Antibody Fv variants against a Paenibacillaceae FeS cluster biogenesis protein

The target is an FeS cluster biogenesis domain-containing protein from Paenibacillaceae, possibly a single domain of it. Its sequence is: MKLVIEPDAARWYKQELGLVEGDQLRVFVRLGGCGSVQPGLSLGIMKDESRSPGLREVAEGLVFFMEEDQLWYLDGKELHLIYDALEQEAVLEVRG

The site combines a glycine-rich loop, exposed strands, an acidic patch and one side of a helix. The starting Fv is: VH: QITLKESGPTLVKPTQTLTLTCTFSGFSLDSPASSVSWIRQPPGKALEWLASIFSDDFKRYNPSLKSRLTVTKDTSKNQVVLTMTNMDPVDTATYYCARERMGVFKYWGQGTLVTVSS VL: DIQMTQSPSSLSTSVGDRVTITCRASQDIIHFVAWYQQKPGKAPKLLIYDATILKSGVASRFSGSGSGTDFTFTISSLQPEDVATYFCQQSWVAPTTFGQGTKLEIK

A model of the two together, with the target as the first chain:
Amino acid sequence: MKLVIEPDAARWYKQELGLVEGDQLRVFVRLGGCGSVQPGLSLGIMKDESRSPGLREVAEGLVFFMEEDQLWYLDGKELHLIYDALEQEAVLEVRG
Amino acid sequence: QITLKESGPTLVKPTQTLTLTCTFSGFSLDSPASSVSWIRQPPGKALEWLASIFSDDFKRYNPSLKSRLTVTKDTSKNQVVLTMTNMDPVDTATYYCARERMGVFKYWGQGTLVTVSS
Amino acid sequence: DIQMTQSPSSLSTSVGDRVTITCRASQDIIHFVAWYQQKPGKAPKLLIYDATILKSGVASRFSGSGSGTDFTFTISSLQPEDVATYFCQQSWVAPTTFGQGTKLEIK
Repeated sequence: MKLVIEPDAARWYKQELGLVEGDQLRVFVRLGGCGSVQPGLSLGIMKDESRSPGLREVAEGLVFFMEEDQLWYLDGKELHLIYDALEQEAVLEVRG
Repeated sequence: QITLKESGPTLVKPTQTLTLTCTFSGFSLDSPASSVSWIRQPPGKALEWLASIFSDDFKRYNPSLKSRLTVTKDTSKNQVVLTMTNMDPVDTATYYCARERMGVFKYWGQGTLVTVSS
Repeated sequence: DIQMTQSPSSLSTSVGDRVTITCRASQDIIHFVAWYQQKPGKAPKLLIYDATILKSGVASRFSGSGSGTDFTFTISSLQPEDVATYFCQQSWVAPTTFGQGTKLEIK
């Protein structure tokens, strides 16, 4: 299992949230939402700082991470942050 | 270009079952993280989410209405069907289908007003 | 269910004025709020999601802010075409819920 961050998606977040080099983005499990690996649960992304070692990926000077205690959600699959050029936004996808 | 359109009856009698069809184009419900949702709006009132159906056939319903709702899809026809049983005058509303991505509704149909009266 | 309480219920102001609409969630939704514009007889149009992100193609005079339970939608300089009803939505947990709306008019 791993985080895969497209450069264009990272750049999009950097611009939209006004982030600077070294800023961290938490990918996390949330209740509800749509489109998920586990029924009834989905993923969110927010600016935050890591507290426990987990998955980390650096893209465009930003640190994307998922906390160790949430890795069970991925069930060994890959989480991709991709840029959707048609909709001009970043989206999270799970790929197996 | 993504479009959605609702079709079905505009007048329903109390106790009858409402069946609405959402026909969409410009995307496939086979794509990961894609869903089609049904939302209604009584005249002059807030939007109310009813149901969502996902590419993997996972379904989610508003708990307050779950016993009355069924949502299904026909991916080959790019259609989603909502069925709502035991209609009542308080169910009079404009019914929308919408494409949902990551919890928000970026593309909406024009809506269809369904009036429930004798 | 998370209730979204929107204020004011209606607002009448002048072209060029700054407009502020607020939305309060009944519990912490972090930043998972969206804002929609709806004109009479039309479907809602998404303007802002995740509290601050403008949907592609939305005019820069629209903005959003807030976190936790208190969220603000702002039009920096009201234009005539902005006459509409505006709704907030929490996208944090199911069932997703909407504010009752703010009707915006021009004096």

Numbering is sequential along each chain. Binder residues are marked VH or VL, and all others belong to the target. At the start, CDR-H2 faces the loop around G33 and P39, and CDR-H3 faces the acidic D84, E87 and E89. VL covers F28 and R30 on a strand and reaches W12 on the helix.

All structures and binding effects here are computational predictions, with no experimental measurements behind them. Each candidate is made from the current lead, initially the starting Fv, and compared with it.

1. VH F54Y with VL T96Y is predicted to improve binding. The pose shifts, and the VH 54 ring, now bearing a hydroxyl, moves from C34 and G35 to G33. VL 96 has no steady contact before or after. VH R101 gains a salt bridge to E89 and VH I2 meets L86, while VH M102 trades V91 for R30 and some other CDR-H3 contacts lapse. The benefit may come from this overall reseating. Both swaps are carried forward.

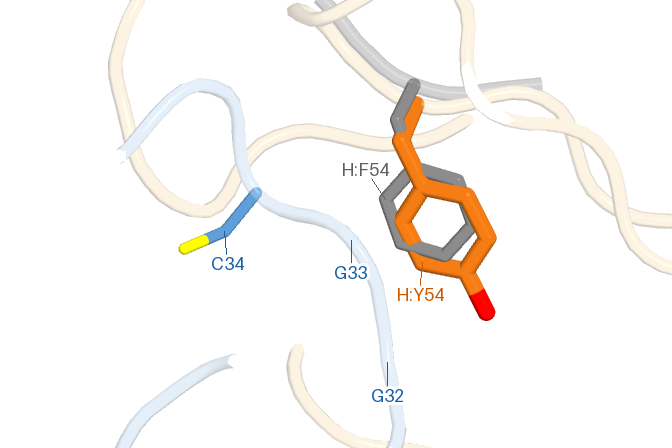
VH F54Y near G32, G33 and C34, with the old binder laid onto the new pose, the old side chain gray, the new one orange and target residues blue. Only one of the repeated predictions is pictured each time, with dashes for its possible hydrogen bonds; a bond that most other predictions lack is treated as absent in the text.

2. With VH Y54R and VL L54Y, predicted affinity falls sharply. A flexible cation replaces the ring against G33, and a bulkier side chain replaces a leucine that only grazes E16. The complex cannot be modelled reliably, so the new contacts are unknown.

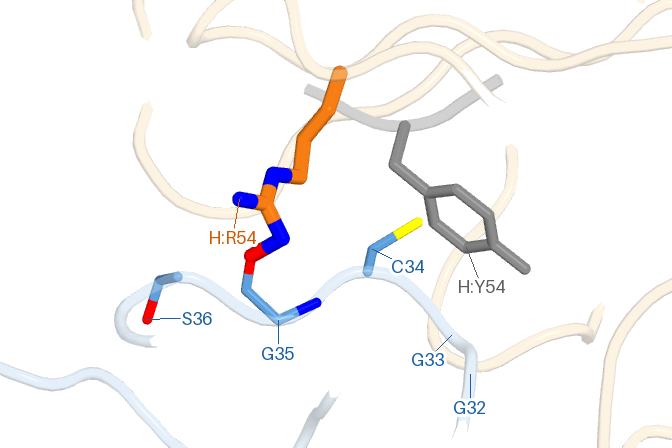
VH Y54R beside the target loop from G32 to S36.

3. VH Y54W plus VH Y107V is predicted to be strongly deleterious. The tryptophan lies against C34 instead of G33, and the valine loses the tyrosine's faint contact with L86 and E87. Also lost are the VH R60 hydrogen bond to G40, the VH K106 salt bridge to E87 and the VL I53 contact with L17, suggesting a disturbance across the interface.

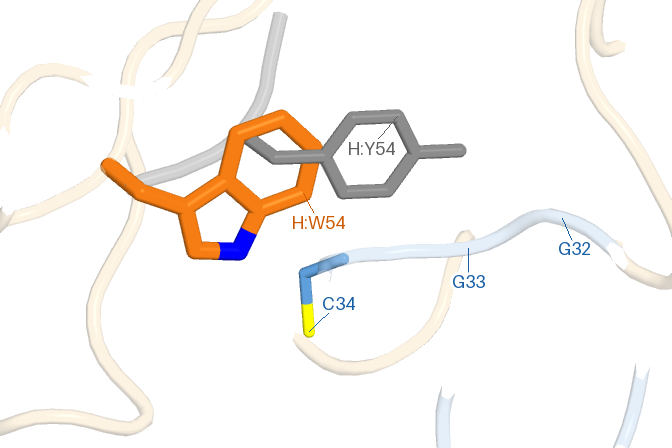
VH Y54W with target G32, G33 and C34.

4. VH R60F and VL I53N make predicted binding much weaker. Phenylalanine cannot donate the arginine's hydrogen bond to the G40 backbone, and asparagine puts a polar amide where isoleucine rests against W12, E16 and L17. Either change could matter, but there is no dependable pose to check.

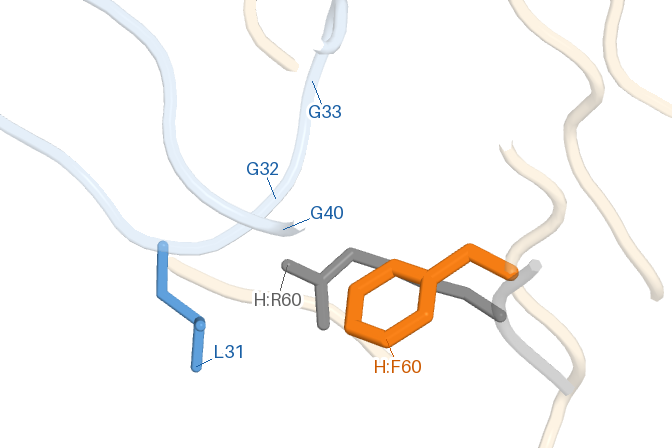
VH R60F with target L31, G32, G33 and G40.

5. VL F32W with VL I53Y is predicted to impair binding severely. Both swaps enlarge side chains already seated on the target, the first against F28 and R30 and the second against the helix. Crowding is plausible, although the new placement is too uncertain to show it.

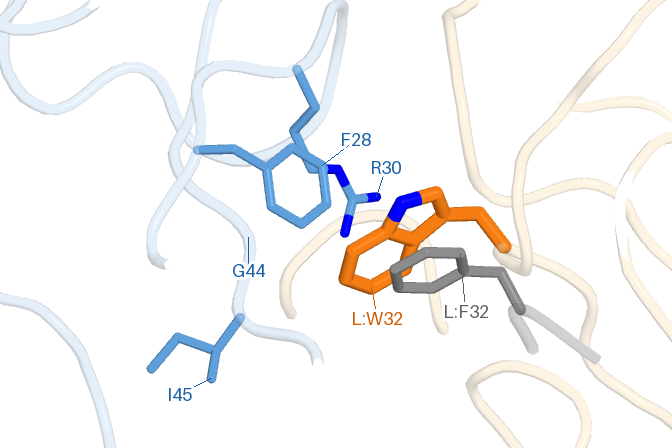
VL F32W near target F28, R30, G44 and I45.

6. With VH M102N and VL I30L, predicted affinity rises sharply. The methionine lies against R30 and S42, which the shorter, polar asparagine only brushes. The leucine contacts F28 where isoleucine contacted M46. Elsewhere, VH R101 turns its E87 contact into a salt bridge, and VL H31 hydrogen-bonds to the I45 backbone. Less bulk beside R30 or a better hydrophobic fit at F28 could be responsible. This candidate becomes the current lead.

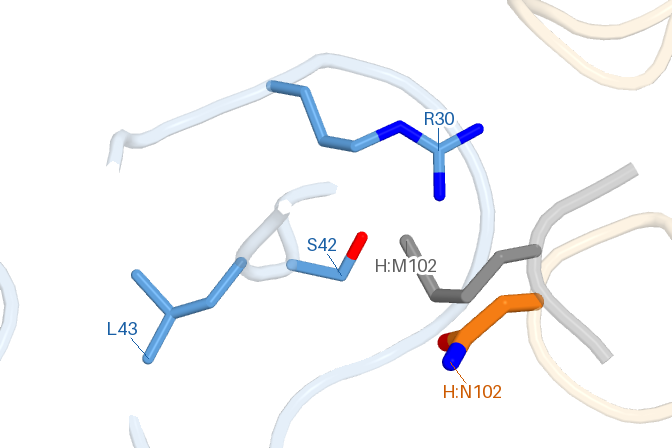
VH M102N beside target R30, S42 and L43.

7. VH R101S plus VL Y96N makes the modelled interaction far weaker, and no trustworthy pose emerges. The arginine bridges to D84, E87 and E89 and leans on V91, whereas the tyrosine only skims G32 and G33. Serine has neither the charge nor the reach of arginine, making that swap the likelier cause.

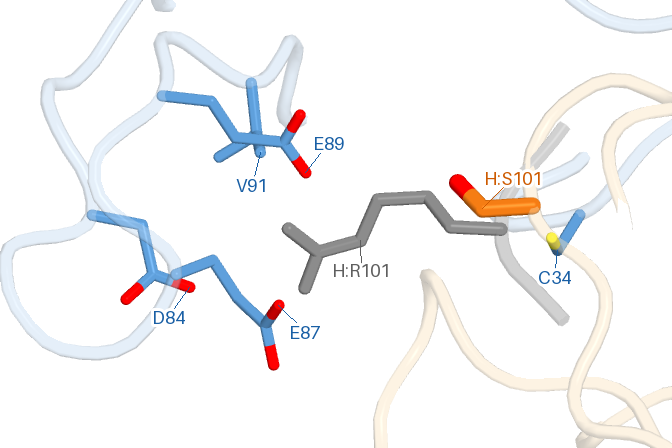
VH R101S with target D84, E87, E89 and V91.

8. VH F58L with VH K106F is predicted to be highly deleterious. The first swap removes a flat ring from C34, P39 and G40, and the second removes the charge paired with E87 and E89. A phenyl ring probably suits those carboxylates poorly, though the binder cannot be placed with confidence.

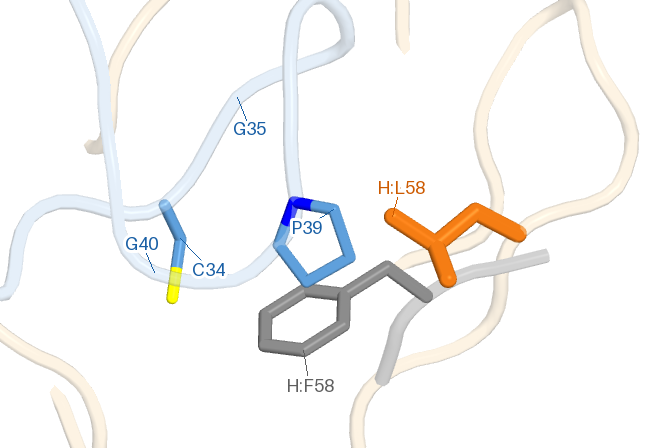
VH F58L near target C34, G35, P39 and G40.

9. VH Y54D with VL L54D is predicted to be neutral. VH D54 gives up the ring's contacts with G33 and C34 and just grazes G35, while VL 54 stays at the fringe of E16. VH R60 also loses some packing against the loop. An aromatic residue at VH 54 thus seems dispensable, at least in this pairing. The current lead is unchanged.

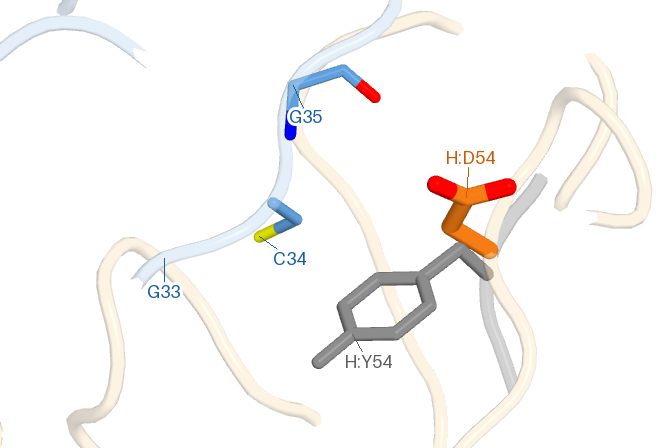
VH Y54D beside target G33, C34 and G35.

10. After VL F32T and VL T52I, predicted binding is much weaker. The small threonine at VL 32 loses F28 and hardly reaches R30. The isoleucine firms up a marginal contact with L17, but this apparently cannot make up for the missing ring.

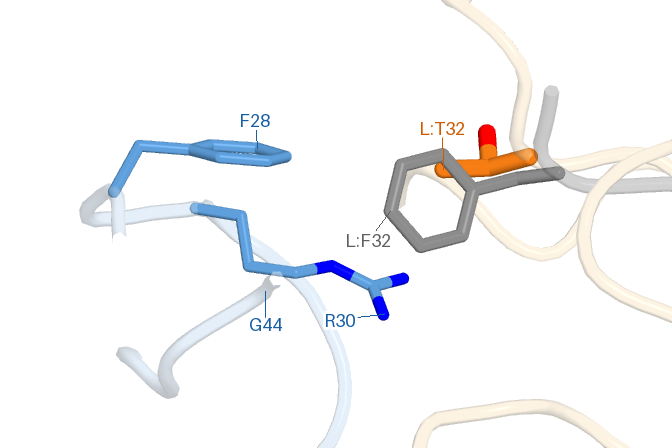
VL F32T with target F28, R30 and G44.

11. VH Y107W plus VL I53L is predicted to impair binding. The tryptophan turns a glancing contact with E87 into a hydrogen bond, although VH I2 loses that residue. The leucine keeps E16 but lets go of W12 and L17, which suggests that side-chain shape matters at the helix as well as hydrophobicity.

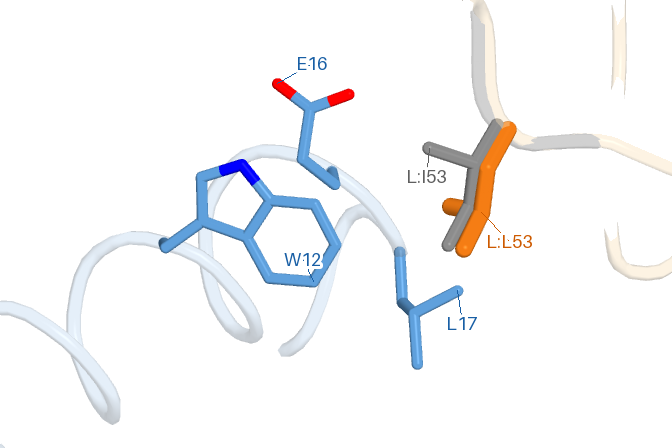
VL I53L beside target W12, E16 and L17.

12. With VH S35G and VH D56N, the modelled interaction gets stronger. VH 35 has no steady target contact in either form, and VH 56 merely moves its light touch from C34 and G35 to G35 and S36. These contacts do not explain the gain. It may be indirect, since VH R60 and VL W92 gain hydrogen bonds to the backbones of L31 and G32, respectively, although VH R60 leaves G32 and VL H31 loses its bond to I45. Both swaps join the current lead.

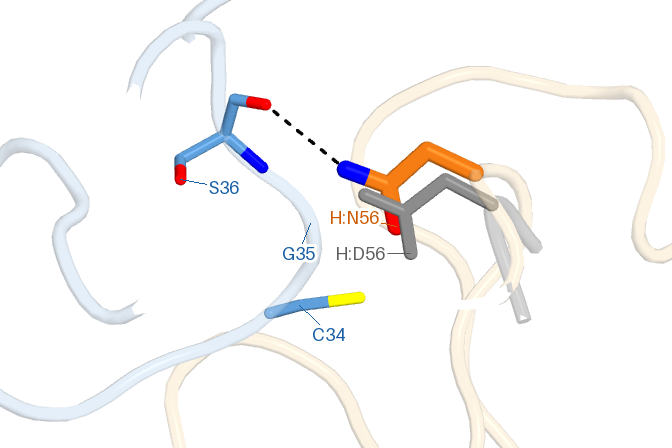
VH D56N near target C34, G35 and S36.

13. VH R60Y with VL F32Q makes predicted affinity fall steeply. The tyrosine still engages the loop, bonding to the backbone at G32 and G40 instead of L31 and G40, but VL W92 loses its bond to G32. The glutamine scarcely reaches F28 and R30. Lost aromatic packing may be the main cost, despite a new backbone hydrogen bond from VH N102 to R30.

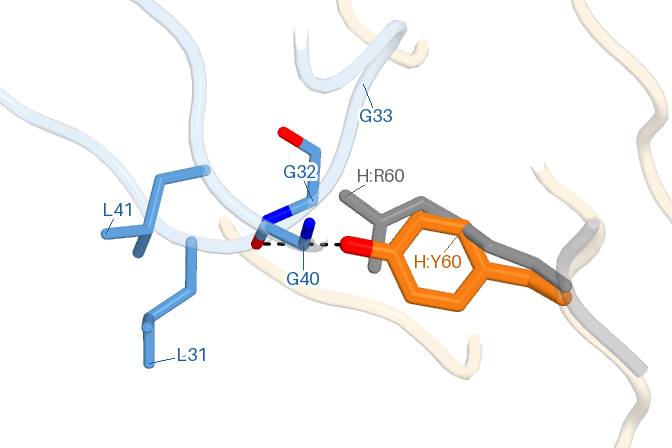
VH R60Y with target L31, G32, G33 and G40.

14. VH P32V and VL S56N leave predicted affinity about the same. Valine contacts E93 as proline does, and asparagine preserves serine's hydrogen bond and packing with Q88. Each replacement appears to do the same job as the original, and neither is carried forward.

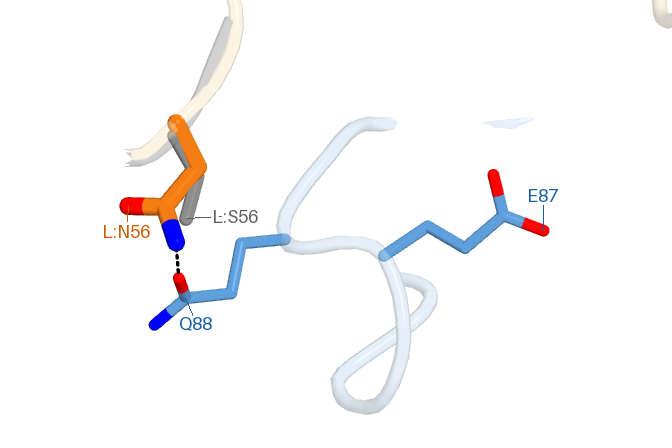
VL S56N beside target E87 and Q88.

15. VH N102W plus VL F32E is predicted to be deleterious. The tryptophan exchanges faint contacts at R30 and G33 for packing against E89 and V91. The glutamate forms a salt bridge with R30 but abandons F28. Meanwhile VH R101 loses its salt bridge to E87, and VH I2 leaves L86 and E87. The new interactions seem not to cover these losses.

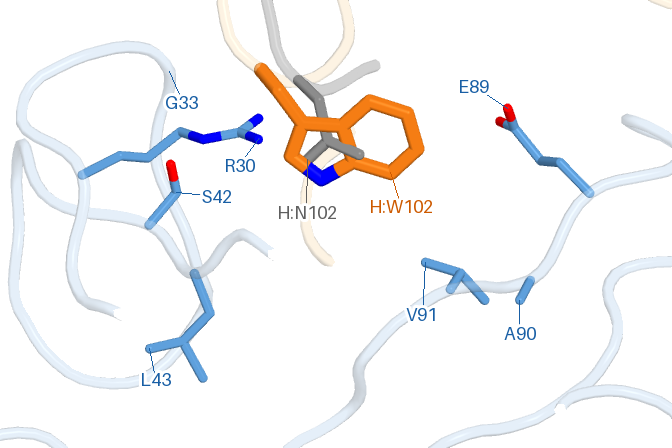
VH N102W with target R30, G33, E89 and V91.

16. With VH N102T and VL I53R, the modelled interaction gets much weaker. Threonine brushes R30 and G33 just as asparagine does. The arginine retains W12 but loses E16, forming no salt bridge despite the opposite charge, and VH I2 loses E87. A poorer fit at the helix is a possible cause, though neither swap is tested alone.

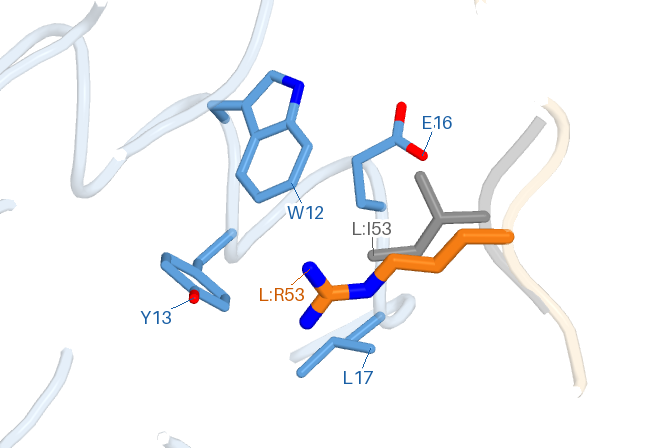
VL I53R near target W12, Y13, E16 and L17.

The best design overall is candidate 12, which carries VH S35G, VH F54Y, VH D56N, VH M102N, VL I30L and VL T96Y. Its predicted binding is much stronger than that of the starting Fv, and its interface is modelled with confidence. Its sequence is: VH: QITLKESGPTLVKPTQTLTLTCTFSGFSLDSPASGVSWIRQPPGKALEWLASIYSNDFKRYNPSLKSRLTVTKDTSKNQVVLTMTNMDPVDTATYYCARERNGVFKYWGQGTLVTVSS VL: DIQMTQSPSSLSTSVGDRVTITCRASQDILHFVAWYQQKPGKAPKLLIYDATILKSGVASRFSGSGSGTDFTFTISSLQPEDVATYFCQQSWVAPYTFGQGTKLEIK

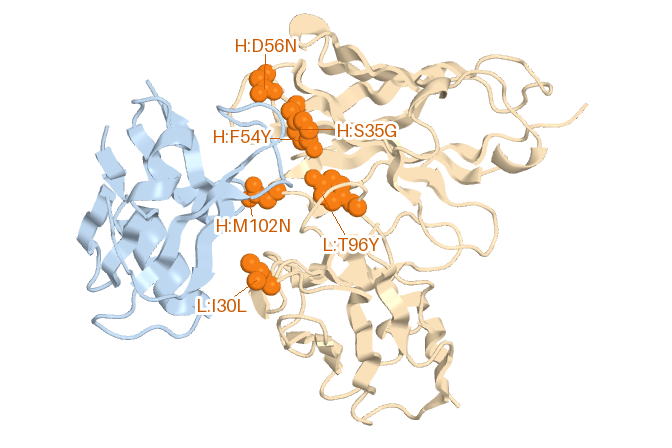
The whole final complex, with the target pale blue, the binder pale orange and side chains that differ from the start as orange spheres.

Because the swaps come in pairs, preferences at single positions are inferences. At the acidic patch of D84, E87 and E89, the predictions favor long, positively charged side chains, supplied by VH R99, VH R101 and VH K106. VL Y49 and a small polar residue at VL 56 add hydrogen bonds to E89 and Q88. Over F28 and R30, they favor the rings of VL F32 and VL W92, together with the pairing of VL L30 and a compact, polar VH N102. At the helix, they favor the branched hydrophobic side chain of VL I53.

The glycine-rich loop mostly offers backbone, and the favored design meets it with the flat ring of VH F58 and hydrogen bonds from VH R60, VL W92 and VL Y96, perhaps helped indirectly by VH G35 and VH N56. VH 54 accepts tyrosine or aspartate in the pairings tried, while candidates with arginine or tryptophan there fare badly.

The predictions argue against removing positive charge from VH 60, VH 101 or VH 106, and against replacing VL F32 or VL I53, since every candidate that does so has weaker predicted binding. They favor keeping this network intact over adding a salt bridge or hydrogen bond at the expense of existing packing.